# Problems at a Strand Edge: Binding S-Adenosylmethionine Decarboxylase

The target is the bacterial S-adenosylmethionine decarboxylase proenzyme, whose mature form supplies a building block for polyamine synthesis. The binder is a small protein of 91 residues.

Target sequence: MVENKYIFHNTPAADRGLEQNHSDSNALGHQLMVEYYGCSPELLNDKAHIRGAMLEAASATGATVVGEVFHGFSPHGISGVVVIAESHLAIHTWPEYGYAALDLFTCGDVVDPYKGFDLLRRELGAVRFEVREFFRGRLKPLSGRIRHKPSIVEE

Starting design, the first baseline: MDEVMREAGKGMRDVLNKVSDELGLSEALVEAIYENKEKKGPYFYVVVTHNGKEGKSDVIPAEELAEASKDREKYEDALRKLIKKAAERMR

The predicted pose of the binder on its target:
Amino acid sequence: MVENKYIFHNTPAADRGLEQNHSDSNALGHQLMVEYYGCSPELLNDKAHIRGAMLEAASATGATVVGEVFHGFSPHGISGVVVIAESHLAIHTWPEYGYAALDLFTCGDVVDPYKGFDLLRRELGAVRFEVREFFRGRLKPLSGRIRHKPSIVEE
Amino acid sequence: MDEVMREAGKGMRDVLNKVSDELGLSEALVEAIYENKEKKGPYFYVVVTHNGKEGKSDVIPAEELAEASKDREKYEDALRKLIKKAAERMR
């Protein structure tokens, strides 16, 4: 029986800059790196399904979609990106292995990337997954808390 | 959705950084891993990896770590215990 995993890790000192003691709450972005295993090969090679599922996942996070690009490879496999006001979702599929890799990067406190991850888990028929969590843009605030981009409507 | 994982994992990276540095493991990779096996779990354990050597802690029930996470000092103590055990077991 295959186990589902969520993996948290430190940042070894060699990989940290001079920004010591910054907390994750001061990060610009929250990234999930997802491995989906045991997916439906037919669904992973269905560009229309992958596009639809990715757009729905972006909506499930609470993000605003601004654009998308999807490409089908020969003999199989799909790469796709959804650009959101808060950042992006990216996927690559390997139908021959029943495997898909998802990058889900979100900014702001009102978006929840786990909702996008969980929707895609169901839409791809994944039997097992591994999720690694990262926080990026751990910066010294200019005037208190780090400010995220406003909604697309205000651009 | 796995609410126990989300609760126990909140602030985890900051604590892993702080405690691994305190224990002299700043050059090591310290991973806290949540698993929810069909017959056992959910639980966390820690793996420490350095220079190709690896050590693994005992497990802690995920709800116990989630409860500890409500108090920063208790959370740090719980993770410190797991990290120490993993580091002692490196081979």

The site poses a mixed chemical problem. The target offers a strand from Glu3 to His9, whose backbone can pair with a strand from a partner. Around it lie greasy and aromatic side chains (Ile7, Phe8, Tyr114, Phe135) and charges of both signs (Glu3, Lys5, Arg16, Asp112, Arg132, Arg138). A binder has to pair with the strand, cover the greasy patches and match each charge with its opposite.

The starting design lays its first strand, around residues 29 to 37, along the target's strand, and sets two helices beside it. Each candidate below changes the current baseline, and replaces it only if it is predicted to bind better. Nothing here is measured in a lab: the structures are modeled, and each effect is judged by how well a structure prediction model rates the interface.

## L29M and E31F

Q: Binder residues Leu29 and Glu31 sit on the pairing strand, where Leu29 packs against the target's His9 and Glu31 against its Ile7. How is the thermodynamic favorability of binding affected by L29M and E31F together?

A: It is predicted to go down, by a large margin, so the starting design remains the baseline. The model finds no placement it trusts for Met29 or Phe31, so the contacts cannot explain the loss, and the pair does not show which substitution matters more.

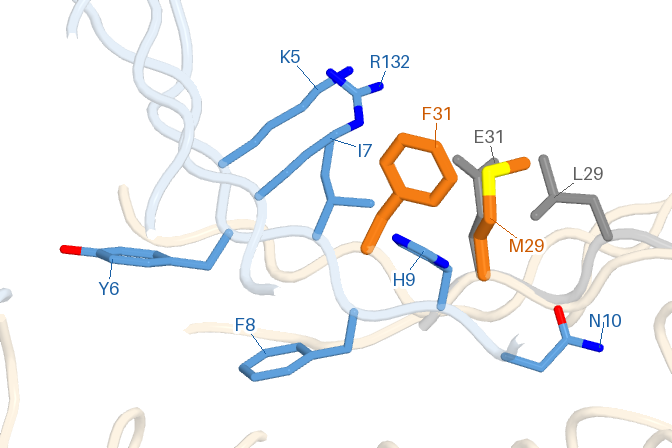
Close-up of L29M and E31F laid onto the earlier design's pose, with old side chains gray, new ones orange and target residues, including Ile7, His9 and Arg132, in blue. Each close-up shows one of several predicted models, with close polar atoms joined by dashes; a bond that most other predictions lack is treated as absent in the text.

## E35Q

Q: Binder Glu35, also on the strand, forms a salt bridge with the target's Lys5 and packs against it, but lies close to the like-charged Glu3. What happens to binding in the E35Q variant?

A: It likely stays put, and the baseline is unchanged. Gln35 still packs on target Lys5 and now hydrogen-bonds to target Glu3, while binder Glu38 loses its packing on target Met1. Perhaps the neutral side chain gives up an attraction and a repulsion that roughly cancel.

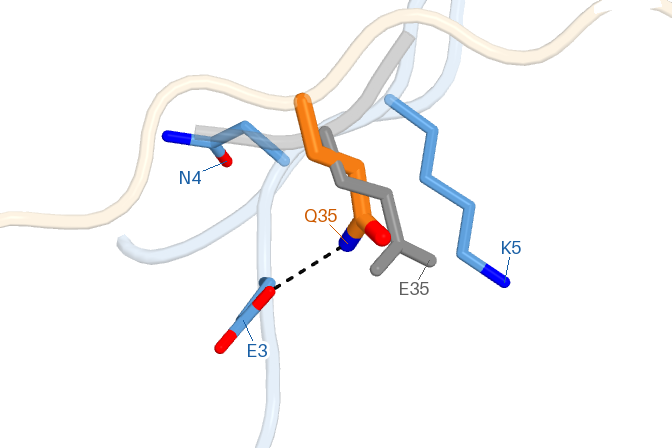
Close-up of E35Q with the target's Glu3, Asn4 and Lys5.

## E27D

Q: Binder Glu27 lies in the loop before the strand and makes only slight contact with the target's Pro12, Ala13 and Ala14. Is there reason to worry that E27D might wreck binding?

A: No, it is predicted to leave binding about as it was, and the baseline stays. Asp27 still grazes target Pro12 and Ala13. The substitution keeps the charge and shortens a side chain that had little to lose, which probably accounts for the small effect.

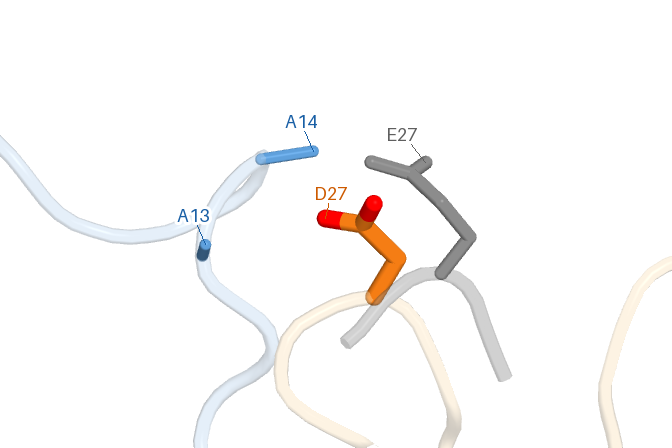
Close-up of E27D with the target's Ala13 and Ala14.

## E27D and N36Q

Q: This candidate repeats E27D and adds N36Q. Binder Asn36, near the end of the pairing strand, only brushes the target's Asn4. What is the likely effect of the two substitutions together?

A: Likely a gain in binding, and both substitutions carry forward into a new baseline. Gln36 now pairs backbone to backbone with target Asn4, while Asp27 keeps no lasting contact and binder Glu38 loses its packing on target Met1. Since E27D alone changes little, the gain points to N36Q, or to the two in combination; the added strand pairing is a plausible reason.

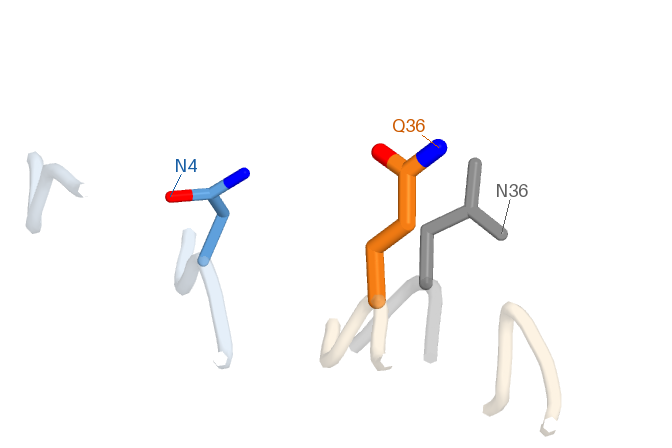
Close-up of N36Q with the target's Asn4.

## R6D and D14H

Q: On the first helix, binder Arg6 forms a salt bridge with the target's Asp112 and packs on its Tyr114. On the second, binder Asp14 packs on the target's Ser23 and hydrogen-bonds to the backbone of Asp24, whose like charge is close by. How do R6D and D14H affect the favorability of binding?

A: It is predicted to go down, and the baseline stays. Asp6 holds no steady contact, His14 only skims the target's His22 and Ser23, and binder Met5 loses its packing on target Tyr114. An acidic residue at position 6 would tend to repel Asp112 where Arg6 attracted it, though the pair leaves the two effects unseparated.

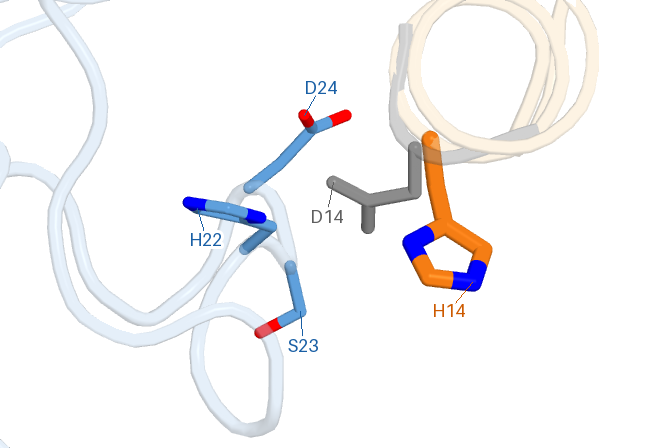
Close-up of D14H with the target's His22, Ser23 and Asp24.

## R13W

Q: In the current baseline, binder Arg13 on the second helix packs against the target's Asp24 and forms a salt bridge with it. What happens to binding in the R13W variant?

A: It likely goes up, and Trp13 joins the baseline. The new side chain packs on the target's Asn10, Ala27, Phe135 and Arg138 and hydrogen-bonds to Thr11. With only one substitution, the predicted gain belongs to it. A large aromatic surface probably suits this mixed patch better than a single charge pair.

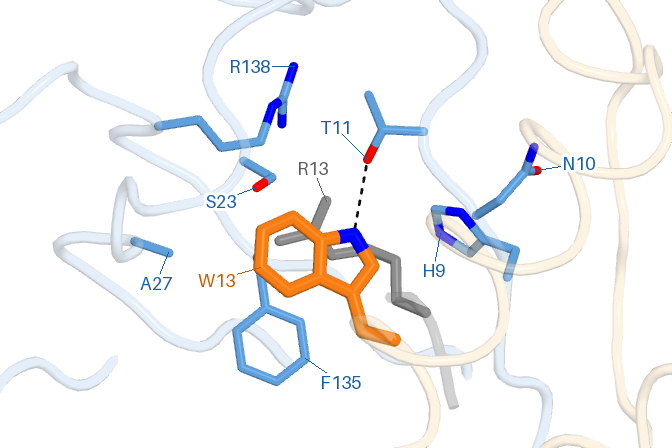
Close-up of R13W with target residues including Thr11, Ala27, Phe135 and Arg138.

## M1R, L29F, E31R and Y45F

Q: Binder Met1 packs on the target's Tyr114, Lys115 and Asp118; Leu29 packs on His9; Glu31 packs on Ile7 and forms a salt bridge with Arg132; Tyr45, on the second strand, just grazes Lys5. Should one worry that M1R, L29F, E31R and Y45F might wreck binding?

A: Yes, binding is predicted to worsen greatly, and the baseline stays. Phe29 packs on target His9 and Pro12, and Arg31 on target Ile7 and His9, but Arg1 and Phe45 have no stable contact. Binder Asn17 gains a hydrogen bond to target Arg16. E31R swaps an attraction to target Arg132 for a likely repulsion, which may contribute, but four substitutions arrive together and none can be singled out.

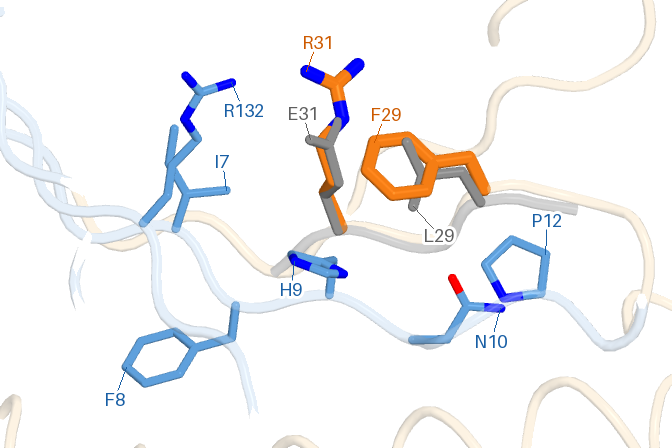
Close-up of L29F and E31R with target residues including Ile7, His9, Pro12 and Arg132.

## N51D

Q: Binder Asn51 sits in a loop and has no steady contact with the target. What is the likely effect of N51D?

A: Likely no real change, and the baseline stays. Asp51 makes no steady contact either. A new charge this far from the partner probably has little to act on.

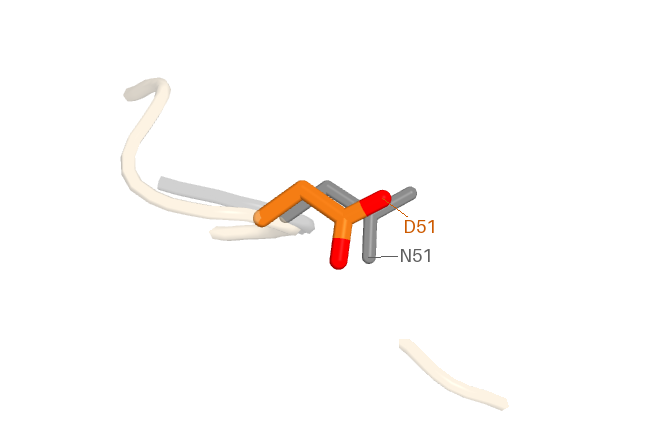
Close-up of N51D, with no target residue close enough to be drawn.

## R6V and L29N

Q: Binder Arg6 still pairs with the target's Asp112 and packs on Tyr114, and binder Leu29 packs on His9. How is the favorability of binding affected by R6V and L29N?

A: It is predicted to go down, and the baseline stays. Val6 makes no lasting contact, and Asn29 only touches the target's His9 and Asn10 lightly. Binder Asn17 gains packing and a hydrogen bond with target Arg16, while binder Glu35 loses its packing on target Glu3. The likely cost is a lost charge pair at one position and lost greasy packing at the other, in unknown shares.

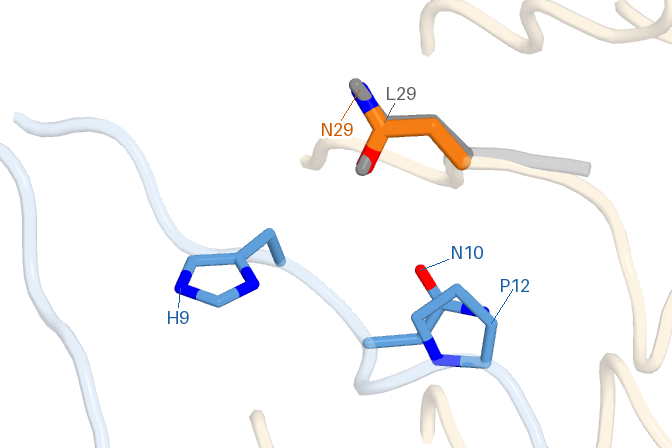
Close-up of L29N with the target's His9, Asn10 and Pro12.

## E7A, D14E, S26W and E38K

Q: Binder Glu7 and Asp14, both on helices, have no steady contact in the current baseline. In the loops, Ser26 pairs backbone to backbone with the target's Ala13, and Glu38 does the same with Val2 while packing on Met1. What happens to binding when E7A, D14E, S26W and E38K are made together?

A: It likely goes up, and all four substitutions enter the baseline. Trp26 keeps the backbone pairing and adds packing on target Ala13. Lys38 packs on target Glu3, where binder Glu35 no longer does. Ala7 and Glu14 remain without steady contact. Extra aromatic surface at 26 and an opposite charge near Glu3 are plausible sources of the gain, but nothing here isolates either.

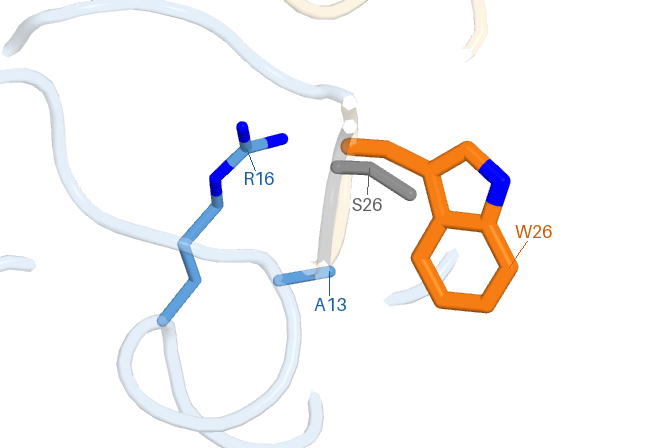
Close-up of S26W with the target's Ala13 and Arg16.

## L25F

Q: Binder Leu25, in the loop beside the new Trp26, makes only faint contact with the target's Asn10. Might L25F wreck binding?

A: No, the prediction is for no real change, and the baseline stays. Phe25 touches target Asn10 just as faintly. Nearby, binder Trp26 gains packing on the target's Asp15 and Arg16, while binder Asp21 loses its salt bridge with that same Arg16. These shifts may offset each other.

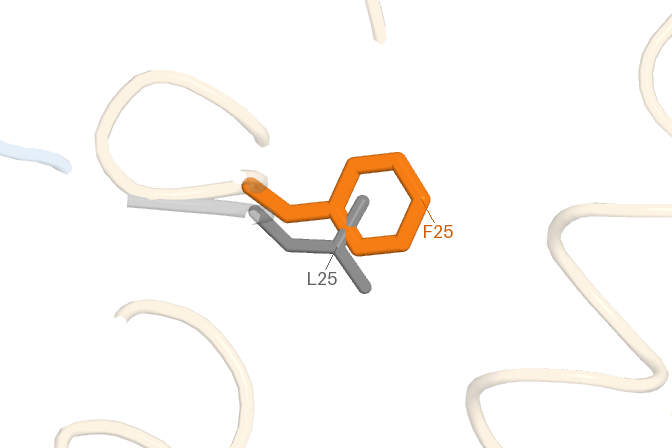
Close-up of L25F, with no target residue close enough to be drawn.

## R6L and Y34F

Q: Binder Arg6 forms its salt bridge with the target's Asp112 and packs on Tyr114. Binder Tyr34, mid-strand, pairs backbone to backbone with the target's Tyr6 and packs on it. What is the likely effect of R6L and Y34F?

A: Likely a large loss in binding, and the baseline stays. Leu6 still packs on target Tyr114 but cannot pair with Asp112. Phe34 keeps its contacts with target Tyr6 and adds packing on Phe8. Elsewhere, binder Met1 gains packing on target Tyr6, but Trp13 loses Asn10, Leu29 loses Pro12, and Glu35 loses its salt bridge with Lys5. The missing charge at position 6 is a likely part of the cost; the share owed to Y34F is unclear.

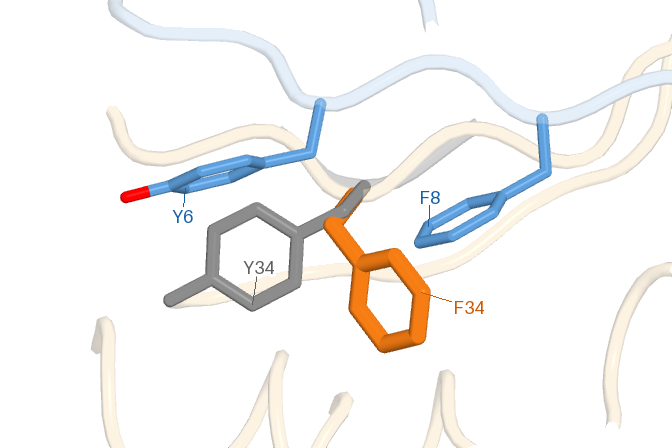
Close-up of Y34F with the target's Tyr6 and Phe8.

## A32V and Y34I

Q: Binder Ala32 pairs backbone to backbone with the target's Phe8, and binder Tyr34 pairs with Tyr6 and packs on it. How do A32V and Y34I affect the favorability of binding?

A: It is predicted to go down, again by a large margin, and the baseline stays. Both backbone pairings survive, but Ile34 packs on target Phe8 instead of Tyr6. Binder Met1 loses target Tyr114, and Met5 loses both Phe8 and Tyr114. Losing an aromatic side chain beside Tyr6 may matter, but A32V could be equally responsible.

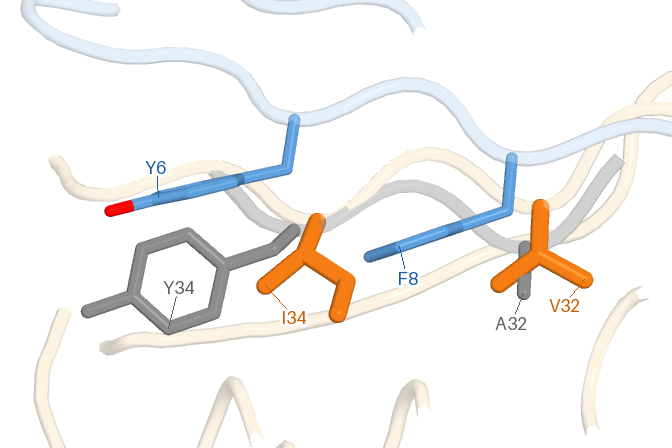
Close-up of A32V and Y34I with the target's Tyr6 and Phe8.

## M1H, W13F, L16Q and N17W

Q: Binder Met1 packs on the target's Tyr114, Lys115 and Asp118. On the second helix, Trp13 packs on Asn10, Ala27, Phe135 and Arg138 and hydrogen-bonds to Thr11; Leu16 packs on Phe8, His9 and Asn10; Asn17 packs on Asn10 and hydrogen-bonds to the backbone of Thr11. What happens to binding with M1H, W13F, L16Q and N17W?

A: It likely goes down, and by a lot, so the baseline stays. The model settles on no reliable placement for any of the four new residues. The contacts therefore offer no explanation, and no single substitution can be blamed.

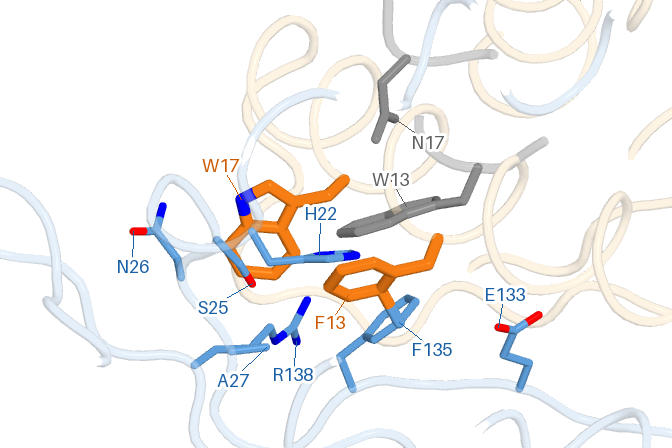
Close-up of W13F and N17W with target residues including Ala27, Glu133, Phe135 and Arg138.

## Q36L

Q: In the current baseline, binder Gln36 pairs backbone to backbone with the target's Glu3 and Asn4. Is Q36L a worry?

A: Yes, binding is predicted to worsen, and the baseline stays. Leu36 keeps the pairing with target Asn4 but loses the one with Glu3. Binder Met5 also loses its packing on target Phe8, and Glu35 its salt bridge with Lys5. This substitution stands alone, so the predicted loss is its own; a greasy side chain probably fits poorly beside such a polar stretch.

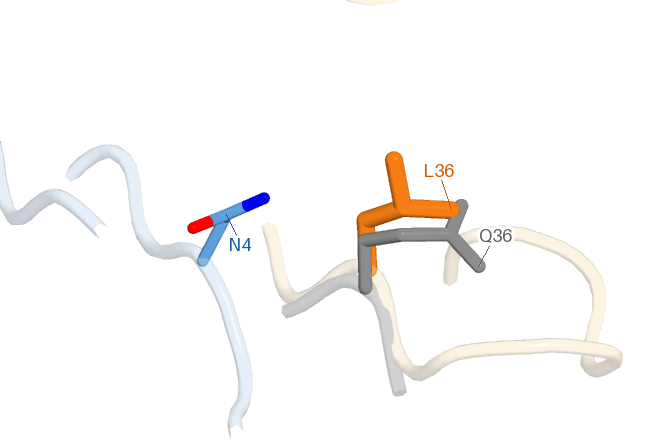
Close-up of Q36L with the target's Asn4.

## W13N, D27N, A28Y and Q36N

Q: Binder Trp13 covers the target's Asn10, Ala27, Phe135 and Arg138 and hydrogen-bonds to Thr11. Asp27 grazes Pro12 and Ala13, the backbone of Ala28 hydrogen-bonds to Asn10, and Gln36 pairs with Glu3 and Asn4. What is the likely effect of W13N, D27N, A28Y and Q36N?

A: Likely a large loss in binding, and the baseline stays. Asn13 packs on target Phe8 and hydrogen-bonds to the backbones of His9 and Glu133. Asn27 and Tyr28 keep the old contacts, Asn36 only brushes target Asn4, and binder Leu29 loses its packing on target His9. The small polar side chain at 13 gives up much aromatic surface, a likely contributor, though the four effects are not separated.

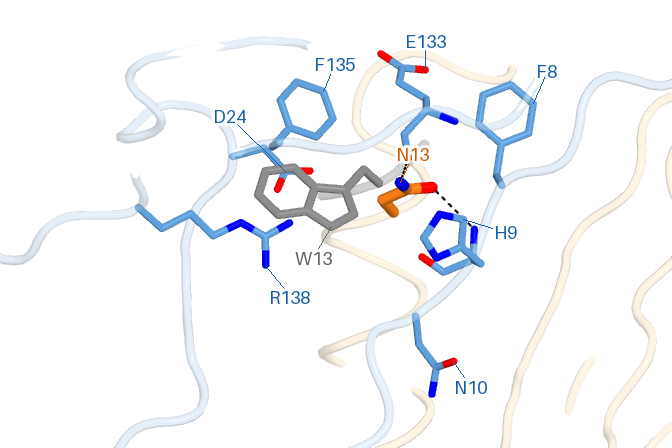
Close-up of W13N with target residues including Phe8, His9, Glu133 and Phe135.

## Y34E and F44Y

Q: Binder Tyr34 pairs with the target's Tyr6 and packs on it, and binder Phe44, on the second strand, packs on Phe8. How is the favorability of binding affected by Y34E and F44Y?

A: It is predicted to go down, and the baseline stays. Glu34 and Tyr44 keep the contacts of the residues they replace. The changes lie elsewhere: binder Met5 loses the target's Phe8 and Tyr114, and Asp21 loses its salt bridge with Arg16, while Trp26 gains packing on Asp15 and Arg16. A charge in an aromatic setting may be unwelcome, but the direct contacts do not show it.

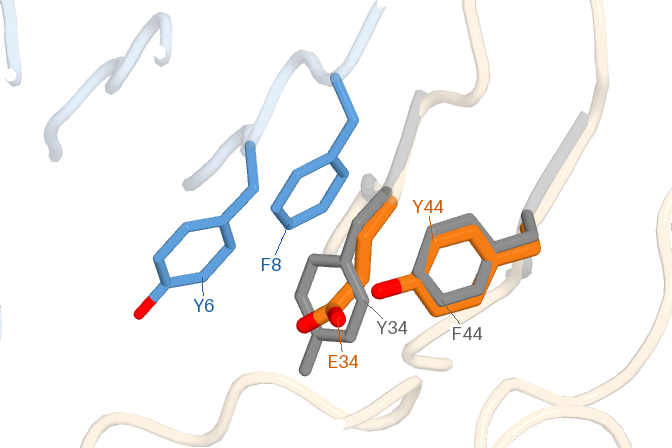
Close-up of Y34E and F44Y with the target's Tyr6 and Phe8.

## The overall best

The last baseline is the best design overall. It carries E7A, R13W, D14E, S26W, E27D, N36Q and E38K, and is predicted to bind far better than the starting design, through an interface modeled with confidence. Whether it binds in reality is unknown.

Final design: MDEVMRAAGKGMWEVLNKVSDELGLWDALVEAIYEQKKKKGPYFYVVVTHNGKEGKSDVIPAEELAEASKDREKYEDALRKLIKKAAERMR

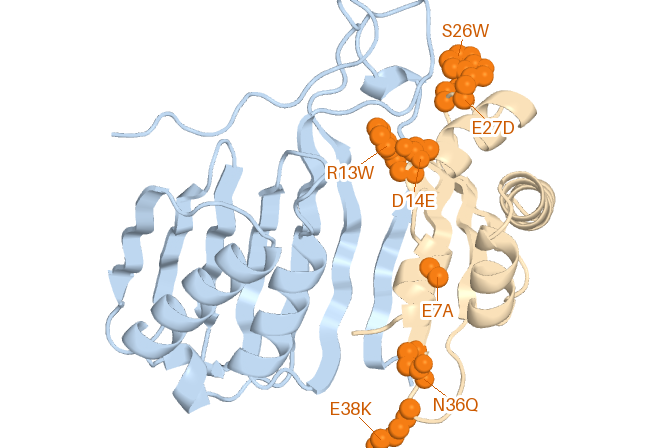
The whole final complex, target pale blue and binder pale orange, with the side chains that differ from the start shown as orange spheres.

## What this target wants from a binder

The predictions favor a strand that pairs along the target's edge from Glu3 to Asn10. In the final design, binder Val30, Ala32, Tyr34 and Gln36 do this work. Position 36 favors a long polar side chain: Leu alone is predicted to weaken binding, and Asn looks poorer wherever it appears, though its return comes in a group.

Position 13 offers the clearest lesson. Trp alone is predicted to improve on Arg, by covering target Phe135, Arg138 and their neighbors. Phe and Asn there appear only in losing groups, so they are doubtful rather than excluded.

Several original residues look worth keeping, with less certainty. Arg6 faces target Asp112, and Asp, Val and Leu in its place all come with predicted losses. So do Phe, Ile and Glu for Tyr34; Met, Phe and Asn for Leu29; and Phe and Arg for Glu31, which pairs with target Arg132. Every one of these was tried alongside other substitutions, so the pattern is suggestive, not proven.

Trp26 and Lys38 bring sensible chemistry, aromatic surface near target Ala13 and positive charge near Glu3, but their support rests on a single group of four. Positions 25, 27 and 51 tolerate the single changes tried, as does Glu35 when it becomes Gln.

What the predictions advise against is a greasy side chain at position 36 and, more tentatively, removing the charge at position 6, reversing the one at 31, or trading broad packing at 13 for something small and polar.